The binder covers a largely hydrophobic surface of precorrin-3B methylase from Granulicella, made up of exposed β-strands and the helices and loops beside them. It is a 66-residue minibinder with three helices. All structures and binding effects described here are inferred by computation, and none has been observed experimentally.

Target sequence: MTPTQSIGIGCSSNATPEDILTLIHASIPTIFPATILATINRRAEIARTVAEALGINLLLYPAEVLAKIPSTLTTSQASLAHTGTPSIAEAAALAALGPLAHITLPRQTGHLCTCAVATIPSLESL

Starting binder sequence: GKEKEKDLASISIEELRIWIEYNAAAFEYNKEQAKKDPGKRKQIEQYLRENYEMYIRLLEKLEAKQ

Here is the predicted structure of the unmutated complex.
Amino acid sequence: MTPTQSIGIGCSSNATPEDILTLIHASIPTIFPATILATINRRAEIARTVAEALGINLLLYPAEVLAKIPSTLTTSQASLAHTGTPSIAEAAALAALGPLAHITLPRQTGHLCTCAVATIPSLESL
Amino acid sequence: GKEKEKDLASISIEELRIWIEYNAAAFEYNKEQAKKDPGKRKQIEQYLRENYEMYIRLLEKLEAKQ
Repeated sequence: MTPTQSIGIGCSSNATPEDILTLIHASIPTIFPATILATINRRAEIARTVAEALGINLLLYPAEVLAKIPSTLTTSQASLAHTGTPSIAEAAALAALGPLAHITLPRQTGHLCTCAVATIPSLESL
Repeated sequence: GKEKEKDLASISIEELRIWIEYNAAAFEYNKEQAKKDPGKRKQIEQYLRENYEMYIRLLEKLEAKQ
């Protein structure tokens, strides 16, 4: 039950769970059972609905944590250079898996929402 | 022999301490799930605890190599 993949999401306050689910299903055709959903804590209500629909666990992070995710770990370096923070979707995906994670699906944009995917490489044997 | 992931050699001790702090902050915010679904709380708490233990082991290894 240790997740090796995460789905990070971001959304406006006007987004619906259906907006987010539509984007996720369009972007991620198969969601592994050991996947965790992650987002900023102020989106907890919509995120809980999305996580329940996907049948996966949810992690929430305060904005100050997501703002500190190192820019070298995201694929949106140009955006980060102008804002000083990664996208919420990418930052949450990385935060959920820790310092060994890297983005495998960069930020995807849907109606009022975004998603991204991170993974932890597993090098048990080569 | 299982080979540990070698990418950790690039992480600084200061960055690792920040990740430990992130893990603790996530624990605080996710306690609210425990009141609504005890089964999900147990899974999240176990995950966050396992991460904390991994980060502490890594920190000890890096400090020993200084």

At the start, binder helix 2 runs from the target's P99 loop past I69 and Y61 to N41. Helix 3 lies over target I36, N57 and L59, and helix 1 reaches target L100. Each design mutates the current lead, initially the starting binder, and is compared with it.

## Design 1: position 44

The first mutation is I to A at position 44 in helix 3, where isoleucine rests against target N57 and L59. Predicted affinity decreases sharply, and no reliable binding pose emerges. Alanine is probably too short to cover L59, leaving a gap in the hydrophobic contact.

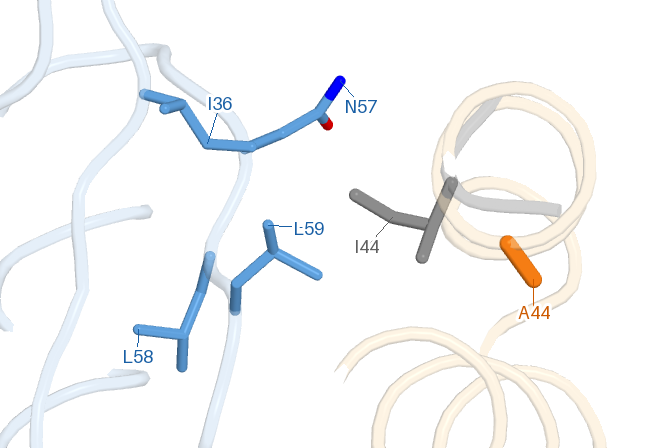
I to A at position 44, overlaid on the earlier pose near target I36, N57, L58 and L59, with the old side chain gray, the new one orange and target residues blue. The close-ups each come from a single predicted structure, whose polar contacts are dashed; only those that persist from model to model count as bonds in the text.

## Design 2: position 55

Y to F at position 55 removes the hydroxyl from a helix 3 ring that contacts target P99. The mutation is predicted to be harmless, and the lead is unchanged. Phenylalanine meets the same proline, suggesting that the ring suffices for this contact.

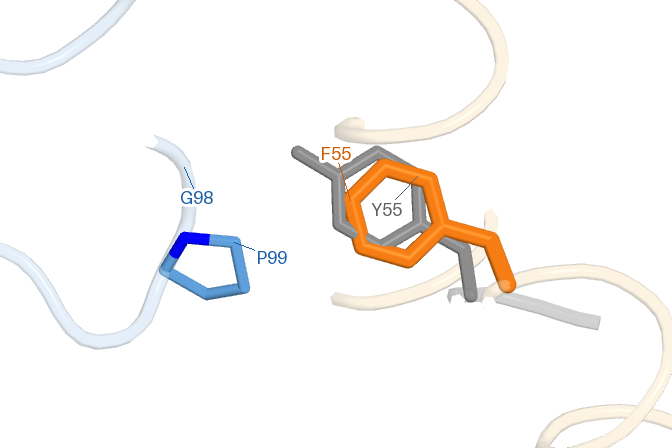
Y to F at position 55, with target G98 and P99.

## Design 3: position 48

L to E at position 48 replaces another helix 3 residue that touches target L59. This design ranks lower, and its placement on the target is uncertain. A carboxylate pressed against leucine would give up water without gaining a polar partner, which may explain the loss.

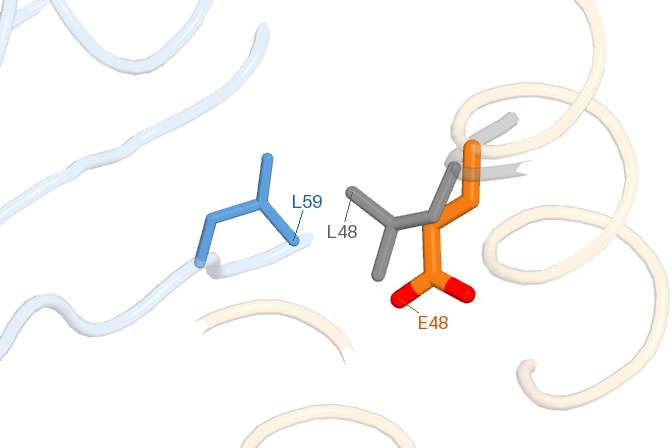
L to E at position 48, with target L59.

## Design 4: position 2

K to P at position 2 alters the beginning of helix 1, where lysine has no persistent target contact. Predicted affinity is essentially unchanged, and the mutation is not kept. Proline also stays off the target, and its rigid backbone is generally tolerated at the start of a helix.

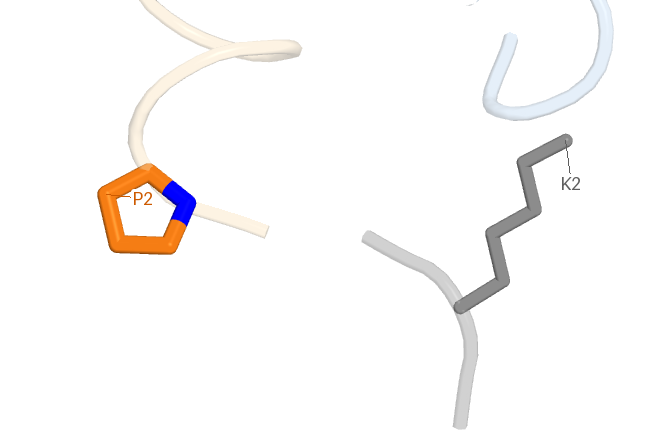
K to P at position 2, with the old binder overlaid on the new pose and no target residue near enough to show.

## Design 5: position 26

A to Y at position 26 enlarges a helix 2 residue that sits against target Y61. The design ranks level with the lead, which stays in place.

The pose shifts, and tyrosine meets target P62 and V65. Binder N51 and Y55 gain hydrogen bonds to the backbone of target L97, while binder Y22 loses its hydrogen bond to target K68 and its contact with I69. The gains and losses appear to cancel.

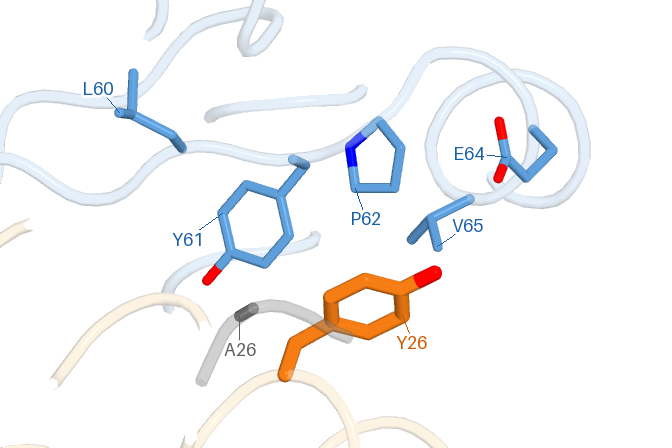
A to Y at position 26, with target Y61, P62 and V65.

## Design 6: position 47

The mutation is Y to I at position 47 in helix 3. Tyrosine spans target T2, P3, I36 and L59 and hydrogen-bonds to the backbone of A96. The substitution is predicted to be harmful and yields no dependable pose. Isoleucine has less reach and no hydroxyl, a likely cost in this version of the binder.

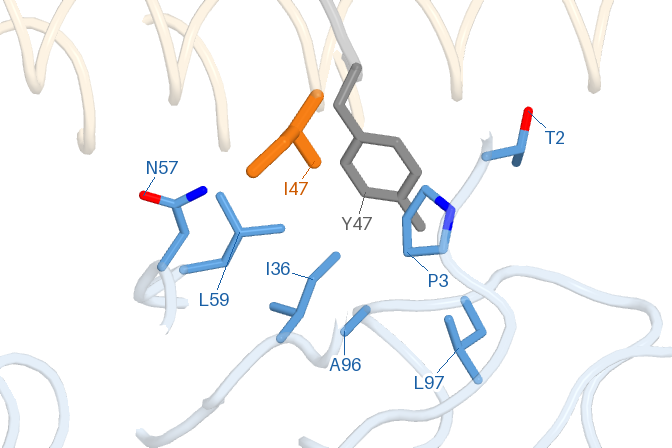
Y to I at position 47, with target T2, P3, I36, L59 and A96.

## Design 7: position 7

D to A at position 7 changes a helix 1 residue that only grazes target L100. Predicted affinity increases, and this design becomes the current lead.

Alanine settles against L100, plausibly because a methyl group suits leucine better than a charge does and also favors a helix. Binder E3 gains contact with target L123 and binder W19 with target L73, although binder Y22 loses its hydrogen bond to target K68.

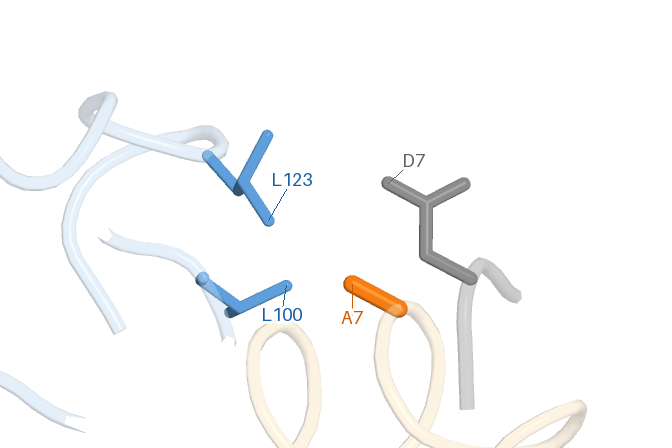
D to A at position 7, with the old binder overlaid on the new pose near target L100 and L123.

## Design 8: positions 15 and 50

This design combines E to N at position 15 with E to Q at position 50. The first glutamate, in helix 2, brushes target T72 and P99, and the second, in helix 3, brushes T2. The pair ranks far lower and is discarded.

The new residues make only marginal contacts, binder N15 with target T72 and binder Q50 with target M1. Binder L8 leaves target P99 and L100, though binder I11 reaches L100. These changes do not clearly explain so large a drop, and neither mutation can be blamed individually.

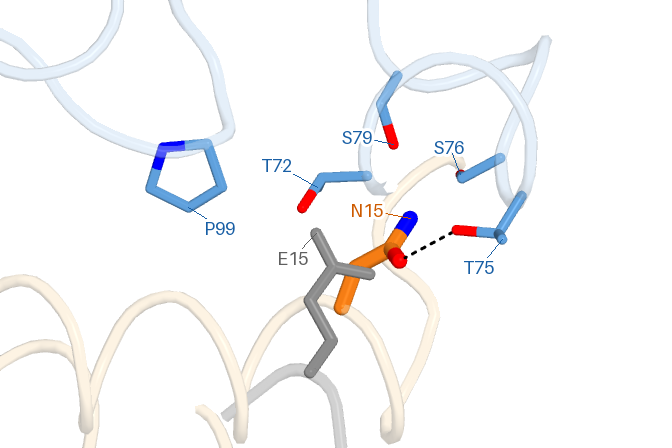
E to N at position 15, with target T72, T75, S76, S79 and P99.

## Design 9: position 33

Q to D at position 33 adds a negative charge to helix 2, where glutamine has no lasting target contact. The mutation is predicted to be helpful and joins A7 in the current lead. Aspartate forms a salt bridge with target R48 and lies against L60. The new charge pairing is the likely source of the gain.

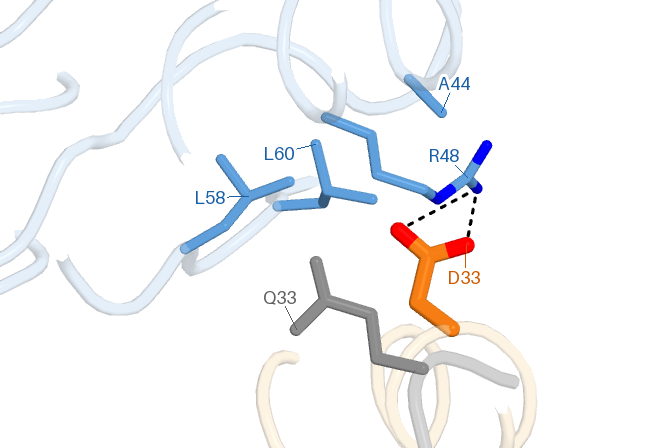
Q to D at position 33, with target A44, R48, L58 and L60.

## Design 10: position 42

K to R at position 42 exchanges positive residues at a helix 3 site that does not engage the target. The ranking hardly moves, so lysine is retained. Arginine also finds no steady partner, consistent with a conservative swap outside the interface.

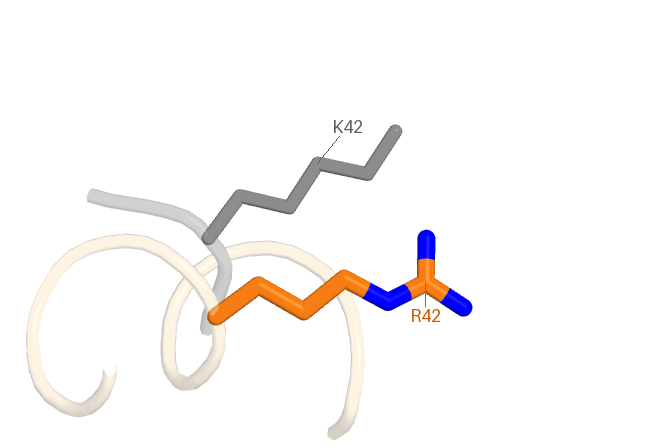
K to R at position 42, with no target residue near enough to show.

## Design 11: position 54

M to A at position 54 shortens a helix 3 side chain with no consistent target contact. Predicted affinity decreases, and the mutation is dropped. Alanine likewise stays clear of the target, while binder K4 loses contact with target L100. Methionine may help position helix 1, but the contacts do not establish a cause.

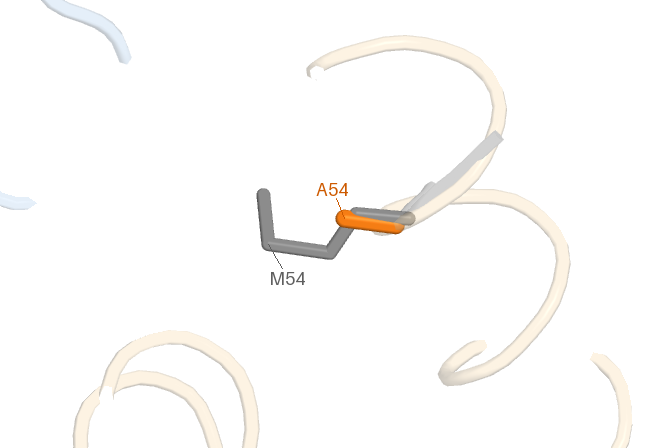
M to A at position 54, with no target residue close enough to appear.

## Design 12: position 26

A to F at position 26 replaces the alanine facing target Y61. The design ranks much lower, with no convincing pose.

Space here is probably limited, since tyrosine in design 5 was accommodated with a shift of the binder. Bulk alone cannot explain the difference between the two rings. The hydroxyl may matter, as may the mutations the lead has acquired since then.

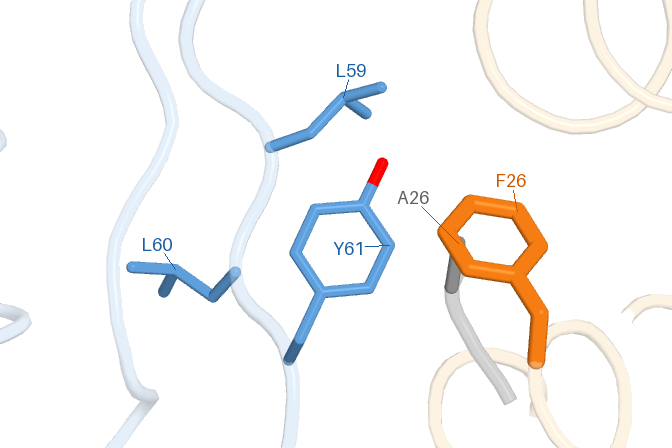
A to F at position 26, with target L59, L60 and Y61.

## Design 13: position 44

I to H at position 44 puts a polar ring in place of the isoleucine on target N57 and L59. The mutation is predicted to be harmful, so isoleucine stays.

Histidine keeps those contacts and adds target L58, including a hydrogen bond to its backbone. Taken with the alanine result, this suggests that the site needs nonpolar bulk, for which an extra hydrogen bond does not compensate.

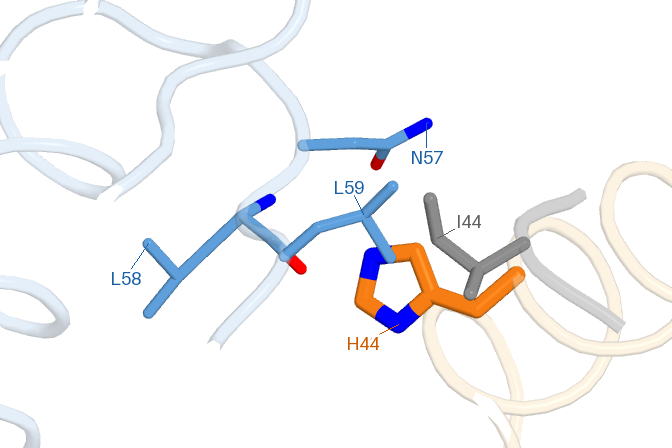
I to H at position 44, with target N57, L58 and L59.

## Design 14: position 19

W to L at position 19 removes a large helix 2 ring that lies across target A95, G98 and P99. Predicted affinity decreases, leaving the lead as it is.

Leucine touches target L73 and P99 but misses A95 and G98, and binder I11 and Y55 both lose P99. Binder R41 gains a hydrogen bond to the backbone of target L58, which apparently cannot offset the reduced coverage of the loop.

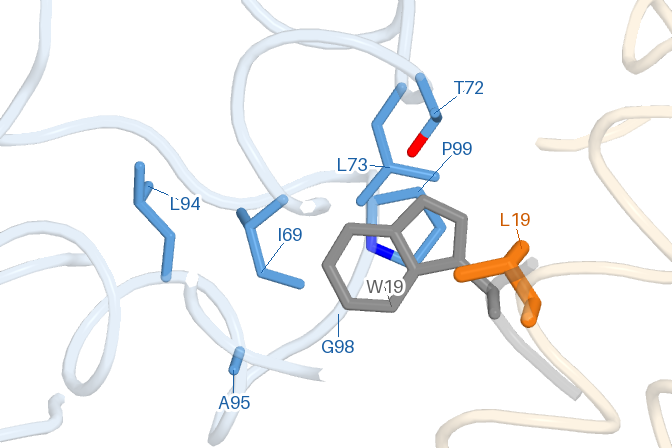
W to L at position 19, with target L73, A95, G98 and P99.

## Design 15: positions 4 and 29

The mutations are K to L at position 4 and Y to V at position 29. The lysine, in helix 1, touches target L100, and the tyrosine, in helix 2, touches N41 and P62. Together they rank higher, and both enter the current lead.

Binder L4 meets target L123, a natural hydrophobic pairing, while binder A7 loses target L100. Binder V29 retains target N41 and P62 and adds L60 and Y61, perhaps because its compact shape permits a closer fit. Either mutation, or both, could account for the gain.

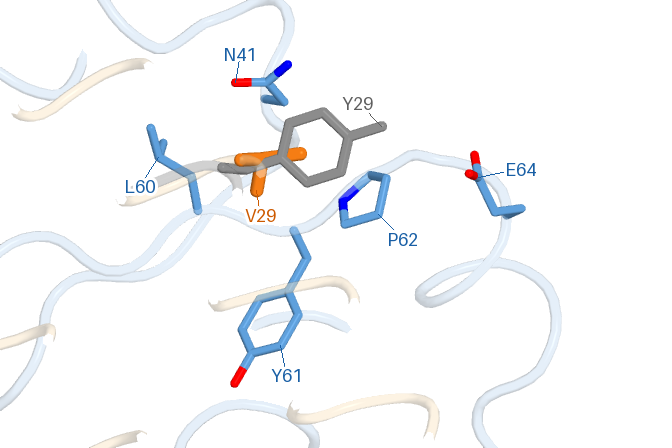
Y to V at position 29, with target N41, L60, Y61 and P62.

## Design 16: position 19

W to Y at position 19 substitutes a smaller aromatic for the tryptophan, which now covers target I69, A95, G98 and P99. This design ranks lower and is set aside.

Tyrosine trades target I69 for L73 and keeps the other contacts. Contacts elsewhere rearrange, with binder L4, L8 and Y22 losing target L123, L100 and K68, respectively. As with leucine, the smaller side chain seems to fill this site less well than tryptophan.

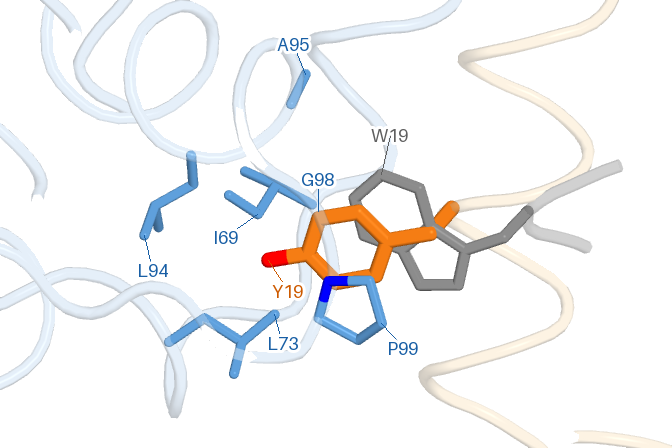
W to Y at position 19, with target I69, L73, A95, G98 and P99.

## Design 17: positions 8 and 47

L to I at position 8 accompanies Y to I at position 47. The leucine, in helix 1, contacts target P99 and L100. The tyrosine contacts target M1, P3, I36 and L59 and hydrogen-bonds to the A96 backbone. The combination is predicted to be harmless but does not displace the lead.

Binder I8 only skims target L100 and L126, while binder A7 and I11 take up contact with L100. Binder I47 lies against target I36 and N57, without the hydrogen bond. Since the same mutation ranked lower in design 6, the value of tyrosine appears to depend on the rest of the binder.

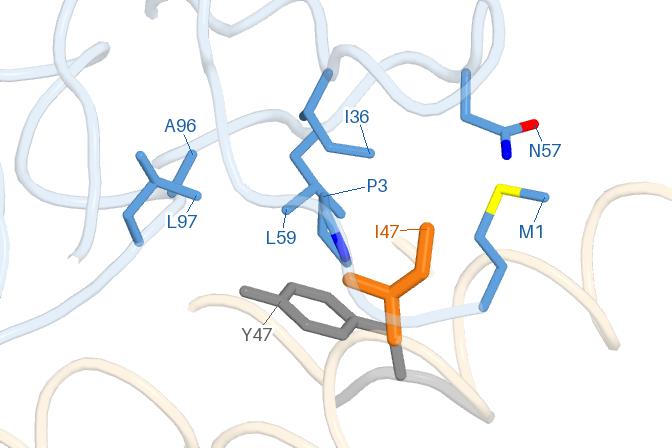
Y to I at position 47, with target P3, I36, N57, L59 and A96.

## Design 18: position 50

E to R at position 50 reverses the charge of a residue in faint contact with target M1. Predicted affinity stays about the same, and the mutation is not adopted. Arginine reaches target T2 but forms no salt bridge. Binder I11, E15 and I18 gain contacts while binder L4 and L8 lose some, apparently an even exchange.

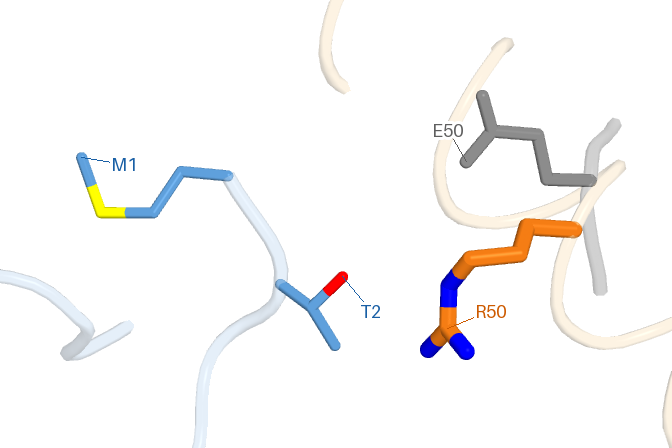
E to R at position 50, with target M1 and T2.

## Design 19: position 50

E to N at position 50 makes the same residue, at the fringe of target M1, shorter and neutral. The design ranks alongside the lead without replacing it.

Asparagine has no stable target contact. Tolerance of both arginine and asparagine suggests that charge matters little here. It also points toward position 15 as the source of the loss in design 8, although neither of those mutations was tried alone.

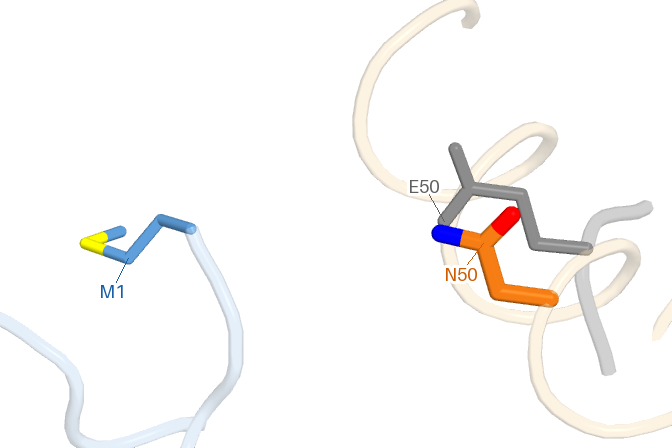
E to N at position 50, with target M1.

## The final binder and what the target favors

Design 15 is the best overall, ranking far higher than the starting binder with a confidently predicted interface. It carries K to L at position 4, D to A at position 7, Y to V at position 29 and Q to D at position 33.

Final binder sequence: GKELEKALASISIEELRIWIEYNAAAFEVNKEDAKKDPGKRKQIEQYLRENYEMYIRLLEKLEAKQ

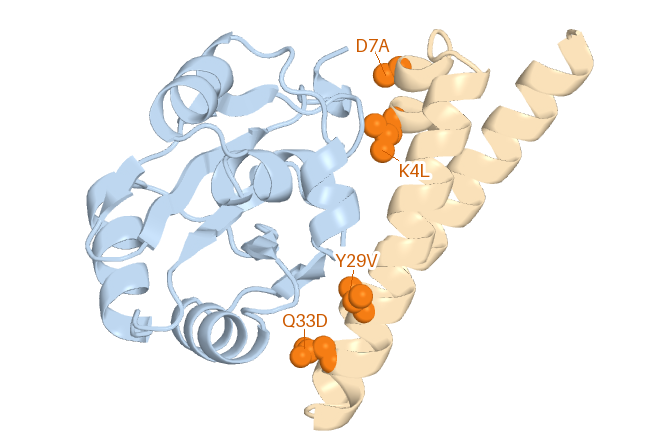
The final complex, with the target pale blue, the binder pale orange and side chains that differ from the start shown as orange spheres.

The predictions favor a hydrophobic core with two main anchors. Binder I44 and L48 supply nonpolar bulk over target L59, and binder W19 spreads a broad ring across target I69, A95, G98 and P99. Binder Y47 extends the first patch, though it is replaceable in one context, and either tyrosine or phenylalanine serves at binder position 55. Binder Y22 and N30 hydrogen-bond to the target backbone at K68 and L60, but their contributions are untested.

At the edges, the predictions favor aspartate at binder position 33 opposite target R48 and alanine at position 7 near target L100. Leucine at position 4 and valine at position 29 are favored as a pair. Binder positions 2, 42 and 50 tolerate the single mutations tried.

The predictions argue against smaller residues at binder position 19, small or polar ones at 44, and a negative charge at 48. Alanine is the safer choice at position 26, where a ring either shifts the pose or greatly lowers predicted affinity. Binder M54 is worth keeping despite its lack of steady target contact, and the paired mutations at positions 15 and 50 are best avoided.